Engineer: The target is the cellobiose-specific IIA component of the PTS system from Enterococcus, or possibly one domain of it.

Target sequence: MENKLVEEDWIIGLILQGGSARSLAMQAIDQASIGQYQQSEALMSQAHEALSIAHDYHSLLTHETIEEAVLPTPLLLMHGQDHLMSAITTIDMADRMILLYRRLDKGGI

Starting nanobody, numbered sequentially like the target: QVQLQESGGGLVQAGGSLRLSCAVSGSTSGIIVMGWYRQAPGKQREFVASITRHGILAYRDSVKGRFTISRDNAKNTVYLQMNSLKPEDTAVYYCNAYKYIGSNPFEYDTYWGQGTQVTVSS

Here is the predicted structure of the unmutated complex.
């Protein structure tokens, strides 16, 4: 019984860490928008760490370690993967927006 | 390229212990999970244990409490400590690694070692 729920715990971990990564990246943009680049960089570092942990959970679900387990419902797995992809995209765009804010500040030298 | 080299297999009496090692070399950046599989003659390869880069562990139910997976990042080596060995643990044990190719979680490679024989006699 408990073993059949392990994959759901991995999906929950994926969702939570993906959501955290996205939230931290959005906060990093907000800090860059007010010139707080040191805090923005710290938040992006935390966002990348959360994303890295989300990838760990995803790898357990998709790597050969799950071949012997009862897979969760397709909808719950798809929801977890959507959170991961959203976090990846948000982090990529946040990097570009922070660079833009830095260039706007340097252009006002 | 990732290269995996297993060692530590051998012949042991039931109730005994062995420690398998898997040395990792090559392009190791991007490896997110490593683990052990085993295959007995005429049987399908089966999962034994895994460890992610952040230390999340997974075990096959039949080995929980007897086997311990661990990693030494300084040595790029993954270990499988096998205690209370049983004849049914007899198999070729393979180290494997899962590596993302880029940032896309659907683009990955898997790598396998050549295997090390573990034989448990009654």
């Amino acid at each position: 019984m408990e073993n059949k729920l392990v994959e759901e715990d991995w999906i929950i971990g994926l969702i939570l860490q993906g959501g955290s990564a996205r939230s931290l990246a959005m906060q990093a943009i907000d800090q860059a928008s007010i010139g707080q680049y040191q805090q923005s960089e710290a938040l992006m570092s935390q966002a990348h760490e959360a994303l890295s942990i989300a990838h760990d959970y995803h790898s357990l679900l998709t790597h050969e370690t799950i071949e012997e387990a009862v897979l969760p419902t397709p909808l719950l797995l798809m929801h977890g993967q959507d959170h991961l992809m959203s976090a990846i995209t948000t982090i990529d765009m946040a990097d570009r927006m922070i660079l833009l804010y830095r260039r706007l500040d340097k252009g006002g030298i | 390229q990732v290269q995996l080299q297993e060692s530590g297999g051998g012949l042991v009496q039931a109730g005994g212990s062995l420690r398998l090692s898997c040395a990792v070399s090559g392009s190791t950046s991007g490896i997110i999970v490593m683990g052990w599989y085993r295959q007995a003659p005429g049987k399908q390869r089966e999962f034994v244990a895994s460890i992610t880069r952040h230390g999340i562990l997974a075990y096959r139910d039949s080995v929980k409490g007897r086997f311990t997976i661990s990693r030494d990042n300084a040595k790029n080596t993954v270990y499988l400590q096998m205690n209370s060995l049983k004849p049914e643990d007899t198999a070729v044990y393979y180290c494997n690694a899962y590596k993302y190719i880029g940032s896309n979680p659907f683009e990955y490679d898997t790598y396998w070692g050549q295997g090390t024989q573990v034989t448990v006699s009654s």

Analyst: Every structure and binding change here is a computational prediction, not an observation.

Engineer: The first design is S103T, in the binder's CDR3. Does it weaken binding?

Analyst: S103 has no contacts to go on, because the starting nanobody cannot be placed reliably on the target. Predicted binding looks unaffected, and the placement stays uncertain with threonine. The starting sequence remains the reference.

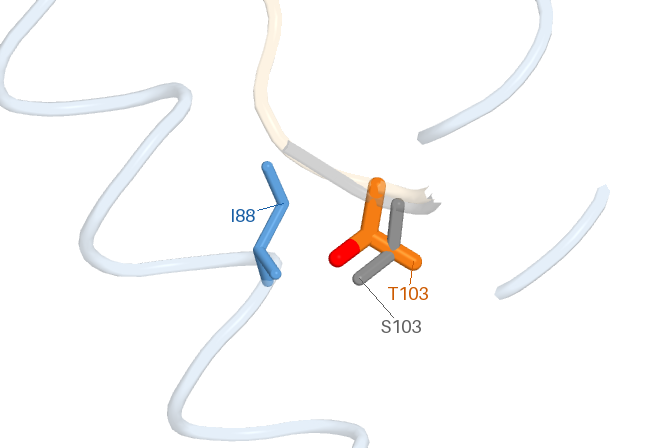
S103T near the target's I88, with the old side chain gray, the new one orange and target residues blue. In every panel, a dashed line is a polar contact in that particular model; a bond that most other predictions lack is treated as absent in the text.

Engineer: Does H54L, in CDR2, do anything to binding at all?

Analyst: H54 has no dependable contacts in the starting model either. Yes, the replacement weakens predicted binding and is dropped. Leucine gives up histidine's ability to hydrogen-bond, but with neither version docked convincingly, the contacts cannot explain the loss.

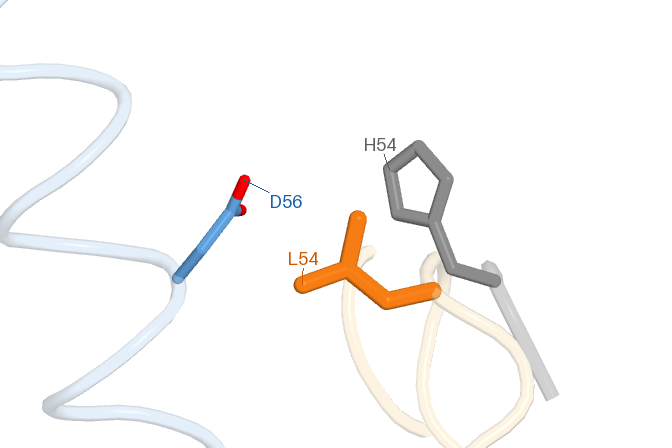
H54L beside the target's D56, with the old binder laid onto the new pose.

Engineer: Back at that unplaced serine, is S103R expected to enhance or reduce affinity?

Analyst: It is expected to enhance it, and this design becomes the reference. The nanobody now adopts a credible pose, with R103 forming a salt bridge to the target's D92. Arginine's reach and positive charge probably provide an anchor that serine and threonine cannot.

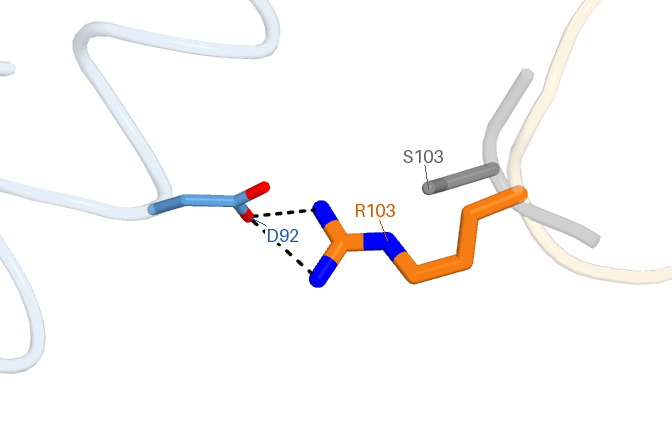
S103R with the target's D92.

Engineer: R103Y replaces the arginine paired with the target's D92. Does that tend to improve or spoil binding?

Analyst: It tends to spoil it in the model, so R103 stays. The pose becomes uncertain again. Tyrosine is large but uncharged, which suggests that bulk alone does not substitute for the salt bridge.

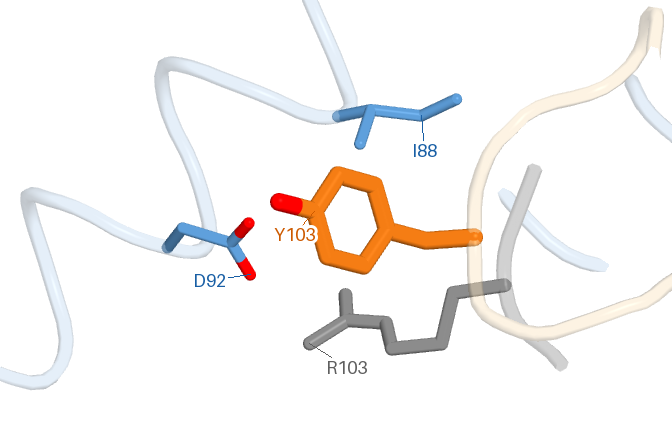
R103Y with the target's I88 and D92.

Engineer: Does R53Q/R103Y weaken binding?

Analyst: Besides R103 and its bridge, this changes CDR2's R53, which hydrogen-bonds to the target's S52 and forms a salt bridge with its D56. No, predicted binding looks unaffected, and the reference stands. Q53 hydrogen-bonds to both S52 and D56, while Y103 only grazes the target's I88 and D92. Glutamine seems to offset the cost of R103Y, though the contacts do not show why.

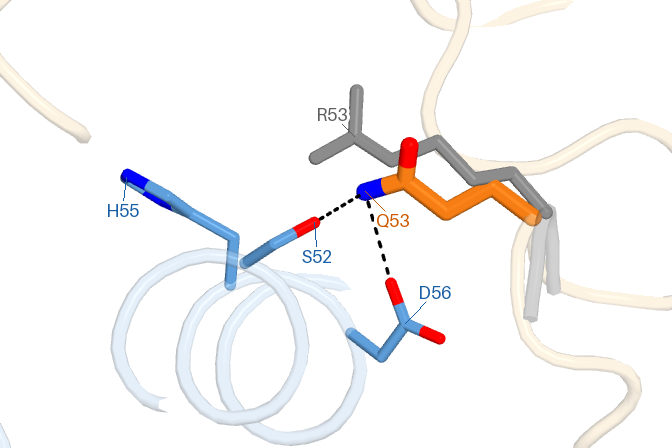
R53Q with the target's S52, H55 and D56.

Engineer: Y98, in CDR3, rests against the target's H63. Does Y98F do anything to binding?

Analyst: Not really, it is predicted to be neutral and is not kept. F98 lies against the target's S59 and H63. The binder's Y100 gains a hydrogen bond to the S59 backbone, while its V33 loses touch with that serine. The hydroxyl at position 98 appears dispensable here.

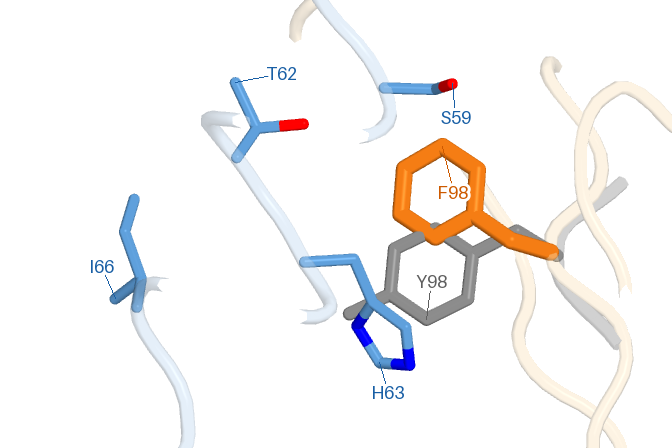
Y98F with the target's S59, T62, H63 and I66.

Engineer: Is H54W/N96Y/Y98I/F106V expected to enhance or reduce affinity?

Analyst: In the reference, H54 hydrogen-bonds to the target's S52 and D56 and nestles against them and I53. In CDR3, N96 hydrogen-bonds to the target's H63, Y98 leans on it, and F106 covers the target's H58, Q81 and M85. The design is expected to reduce affinity sharply and is discarded. No reliable pose remains. Bulky rings may crowd the polar sites while smaller side chains loosen the packing, but no single replacement can be blamed.

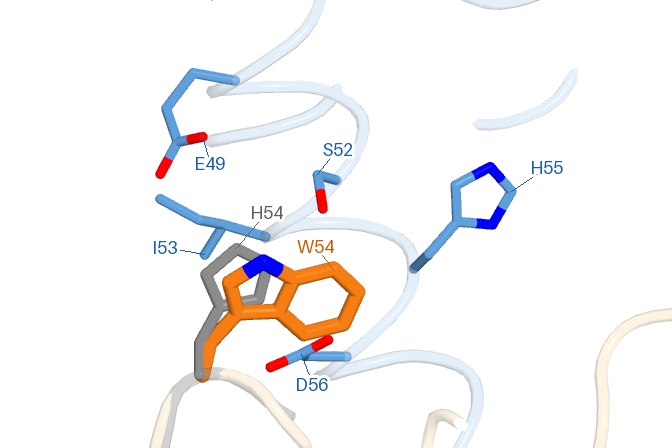
H54W overlaid on the earlier pose, with the target's S52, I53 and D56.

Engineer: Does I32V/V33I, in CDR1, tend to improve or spoil binding?

Analyst: I32 sits against the target's H55, D56 and S59, and V33 against its S59 and H63. The pair greatly improves predicted binding and makes the new reference. V32 keeps H55 and S59, while I33 extends its contacts to the target's L60. The binder's R53 and Y100 gain hydrogen bonds to the target backbone at S52 and S59, respectively. Shifting a methyl group's worth of bulk probably seats the loop better, though the credit belongs to the pair.

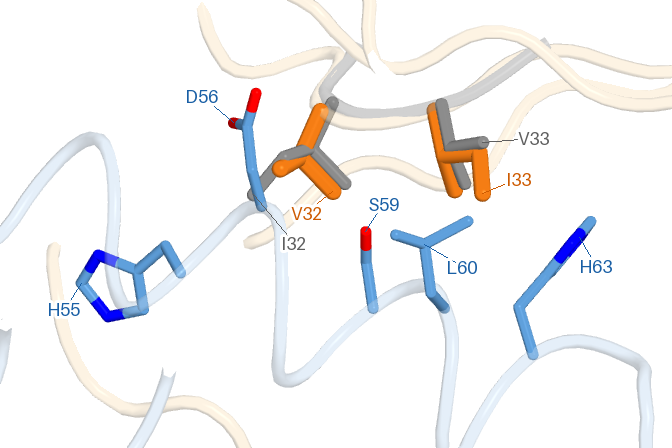
I32V/V33I with the target's H55, D56, S59, L60 and H63.

Engineer: Does I56L/A58P/Y100E/R103S weaken binding?

Analyst: In CDR2, I56 touches the target's Y57 and L60, and A58 its W10. Y100 lies on the target's H55 and hydrogen-bonds to its H58 and S59 backbone. R103 now holds H55 as well as D92. Yes, predicted binding falls steeply, and the reference stays. The model cannot place this design. Losing the salt bridge is one plausible cause, and proline may distort CDR2, but the effects are inseparable.

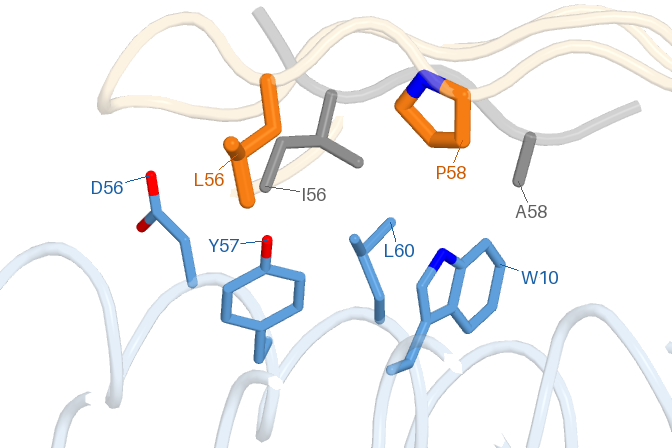
I56L/A58P with the target's W10, Y57 and L60.

Engineer: Does R53N/I56W/Y98R/F106Y do anything to binding?

Analyst: R53 bonds to the target's S52 and D56, I56 meets its Y57 and L60, Y98 its H63, and F106 its Q81 and M85. Yes, predicted binding is far weaker, so none of these carries forward. There is no trustworthy pose to inspect. Tryptophan might overfill the space at 56, or arginine might suit the H63 surface poorly, but these are guesses.

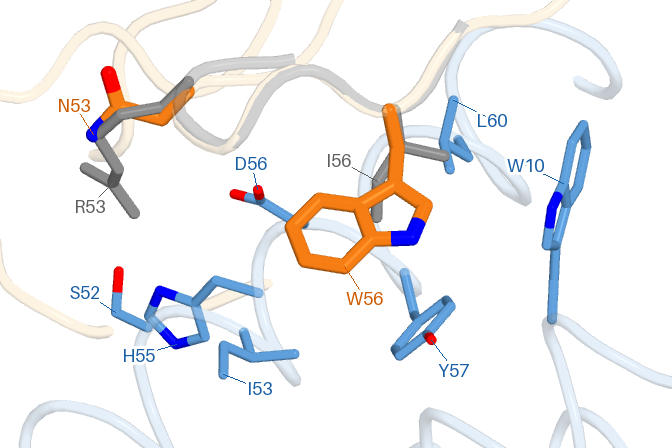
R53N/I56W with the target's S52, D56, Y57 and L60.

Engineer: Is H54V/R103S expected to enhance or reduce affinity?

Analyst: H54 hydrogen-bonds to the target's S52 and D56, and R103 engages its H55 and D92. The pair is expected to reduce affinity greatly and is set aside. The docking becomes unreliable. Valine's side chain cannot hydrogen-bond and serine cannot form a salt bridge, so polar anchors in both loops probably go together.

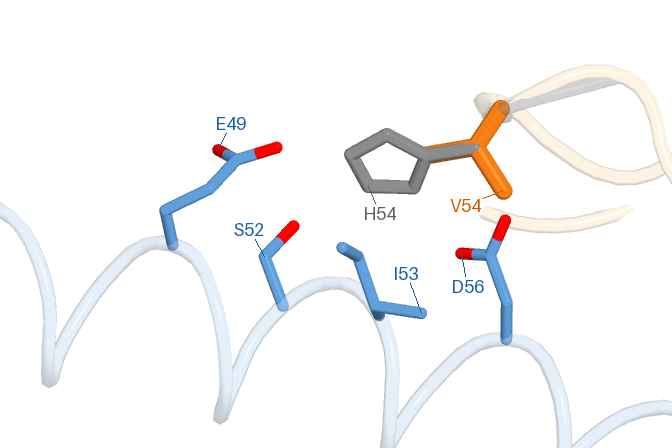
H54V overlaid on the earlier pose, with the target's S52, I53 and D56.

Engineer: Does V32I/H54N/Y100R/R103G tend to improve or spoil binding?

Analyst: V32 touches the target's H55 and S59, H54 bonds to its S52 and D56, Y100 spans its H55, H58 and S59, and R103 reaches H55 and D92. The combination badly spoils predicted binding, leaving the reference in place. No convincing pose emerges. Glycine removes the side chain that paired with D92, which may contribute, though the other replacements could matter too.

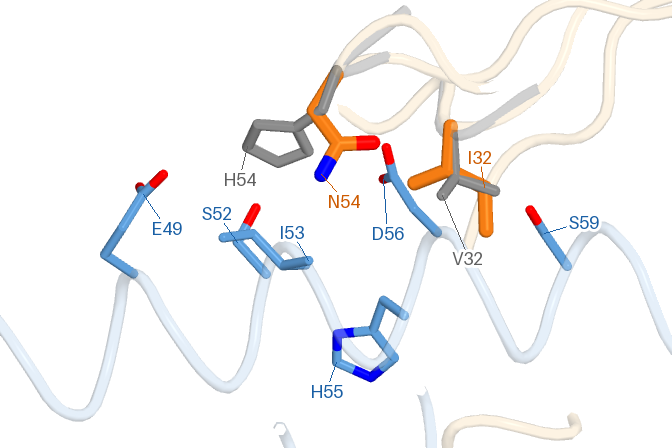
V32I/H54N overlaid on the earlier pose, with the target's S52, H55, D56 and S59.

Engineer: Y100 lies on the target's H55 and hydrogen-bonds to its H58 and S59 backbone. Does Y100T alone weaken binding?

Analyst: Yes, it is predicted to, so tyrosine stays. T100 merely brushes S59. The binder's V32 shifts from H55 to the target's D56, and its Y98 picks up S59. In this setting, threonine seems too short to maintain tyrosine's contacts.

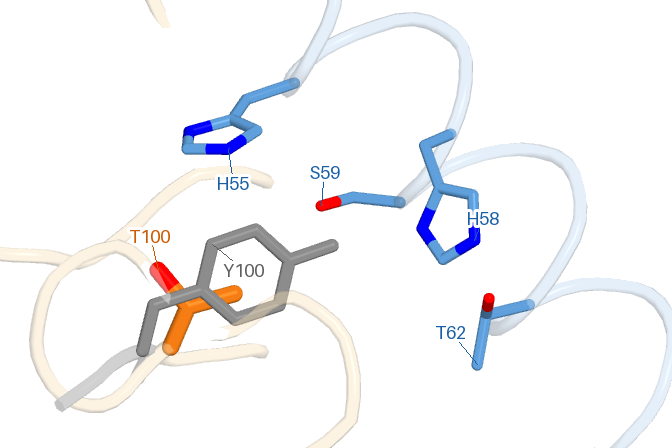
Y100T with the target's H55, H58 and S59.

Engineer: H54 bonds to the target's S52 and D56 and touches its I53. Does H54N alone do anything to binding?

Analyst: Not really, the prediction is neutral and the reference holds. N54 preserves the hydrogen bonds and adds one to the S52 backbone, but loses packing against S52 and I53. The binder's R53 also loses its bonds to S52 and D56. Asparagine's amide apparently covers histidine's polar role.

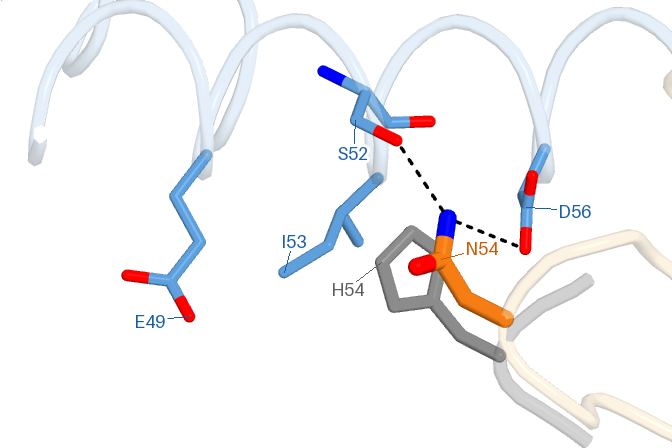
H54N with the target's S52, I53 and D56.

Engineer: Is V32L/Y100Q expected to enhance or reduce affinity?

Analyst: Both old residues touch the target's H55 and S59, and Y100 also bonds to its H58. Affinity is expected to drop a great deal, so neither replacement is kept. L32 retains only S59, Q100 scarcely reaches H55, and the binder's P105 comes away from H58. Its Y98 gains contact with S59 and a hydrogen bond to the target's T62, but that apparently cannot make up for the looser fit around H55 and H58.

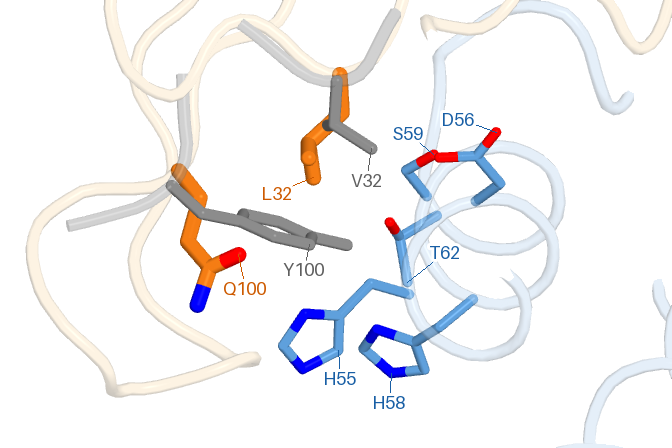
V32L/Y100Q with the target's H55, H58 and S59.

Engineer: T52, in CDR2, hydrogen-bonds to the target's D56 and sits against D56 and L60. Does T52V tend to improve or spoil binding?

Analyst: It spoils predicted binding severely, and T52 stays. The pose is no longer dependable. Valine has nearly the same shape, with a methyl in place of the hydroxyl, so the hydrogen bond probably matters a great deal. Covering a carboxylate with a nonpolar group is generally costly.

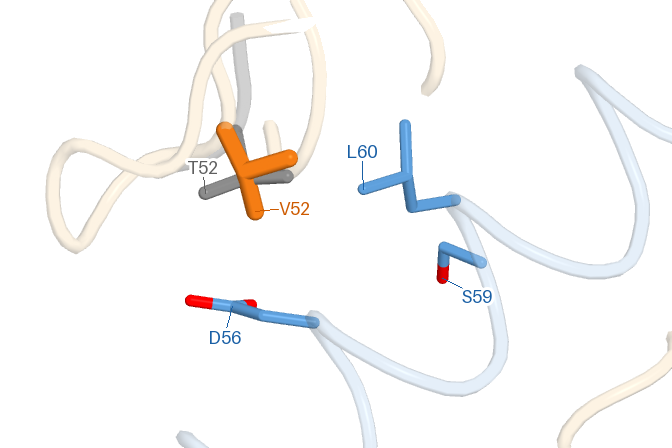
T52V with the target's D56, S59 and L60.

Engineer: Does H54N/A58N/Y100T/T110D weaken binding?

Analyst: H54 bonds to the target's S52 and D56, A58 touches its W10, and Y100 spans its H55, H58 and S59. T110, in CDR3, has no consistent partner. No, predicted binding strengthens, and this becomes the reference.

N54 keeps the polar contacts, N58 stays against W10, and T100 rests on H55. D110 hydrogen-bonds to the target's H63, although it sits near the like-charged E67. The binder's framework R45 gains a salt bridge to E67, while its Y37 loses a hydrogen bond to H63. R53 trades its bond to the S52 backbone for one to H55, and V32 moves from H55 to D56. Alone, H54N is neutral and Y100T unfavorable, so the gain may come from A58N, T110D or the combination.

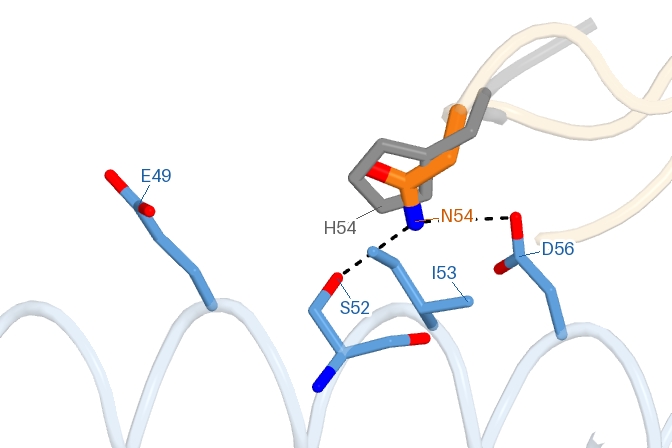
H54N with the target's S52, I53 and D56.

Engineer: F106 now lies against the target's H58 and Q81. Does F106L do anything to binding?

Analyst: Not really, it is neutral in the model, and F106 is retained. Leucine makes only glancing contact with the same residues, which suggests that close ring packing here contributes little.

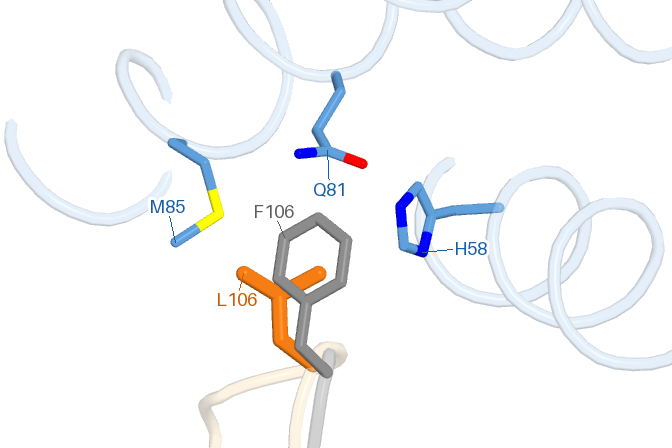
F106L with the target's H58, Q81 and M85.

Engineer: Is I33L/R53D/N58Y/R103H expected to enhance or reduce affinity?

Analyst: I33 meets the target's S59 and L60, R53 its H55 and D56, N58 its W10, and R103 its D92. Affinity is expected to be much lower, and the design is dropped. The nanobody cannot be positioned reliably. Aspartate at 53 could repel D56, and a mostly neutral histidine is a poor partner for D92, but neither effect is isolated.

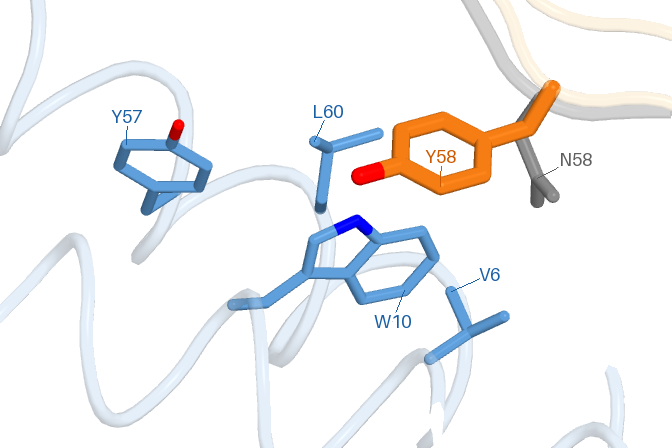
N58Y overlaid on the earlier pose, with the target's W10, Y57 and L60.

Engineer: Which design is best overall?

Analyst: The one carrying I32V/V33I/H54N/A58N/Y100T/S103R/T110D. Its predicted binding is far better than the start's, with moderate confidence in the interface.

Final sequence: QVQLQESGGGLVQAGGSLRLSCAVSGSTSGIVIMGWYRQAPGKQREFVASITRNGILNYRDSVKGRFTISRDNAKNTVYLQMNSLKPEDTAVYYCNAYKTIGRNPFEYDDYWGQGTQVTVSS

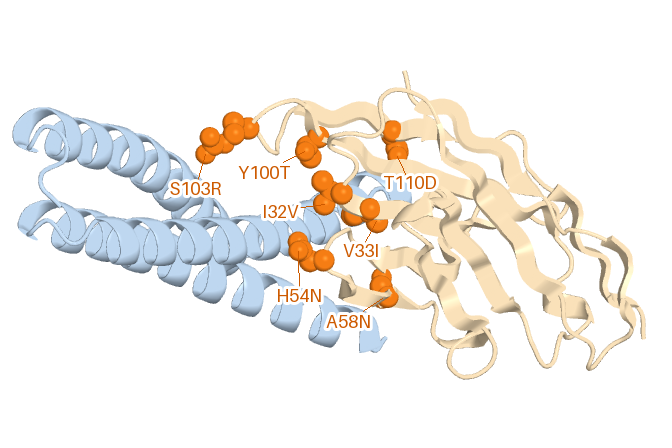
The whole final complex, with the target pale blue, the binder pale orange and side chains that differ from the start as orange spheres.

Engineer: What does this target want from a binder?

Analyst: The predictions favor polar partners around the target's S52 and D56: a hydroxyl at binder position 52, histidine or asparagine at 54, and a hydrogen-bond donor such as arginine at 53. They also favor arginine at 103, reaching the target's D92, although R53Q can offset a tyrosine there.

Along the same helix as D56, the favored fit is valine at binder position 32 with isoleucine at 33, covering the target's S59 and L60. The binder's I56 adds nonpolar packing on Y57 and L60. Around the target's H63, the final model uses the binder's N96 and D110 for hydrogen bonds and a ring at 98, with R45 pairing with nearby E67. Position 106 tolerates leucine, while threonine at 100 is favored only alongside other changes.

The predictions argue against nonpolar side chains at binder positions 52 and 54, against shrinking Y100 on its own, and against changing several established anchors at once.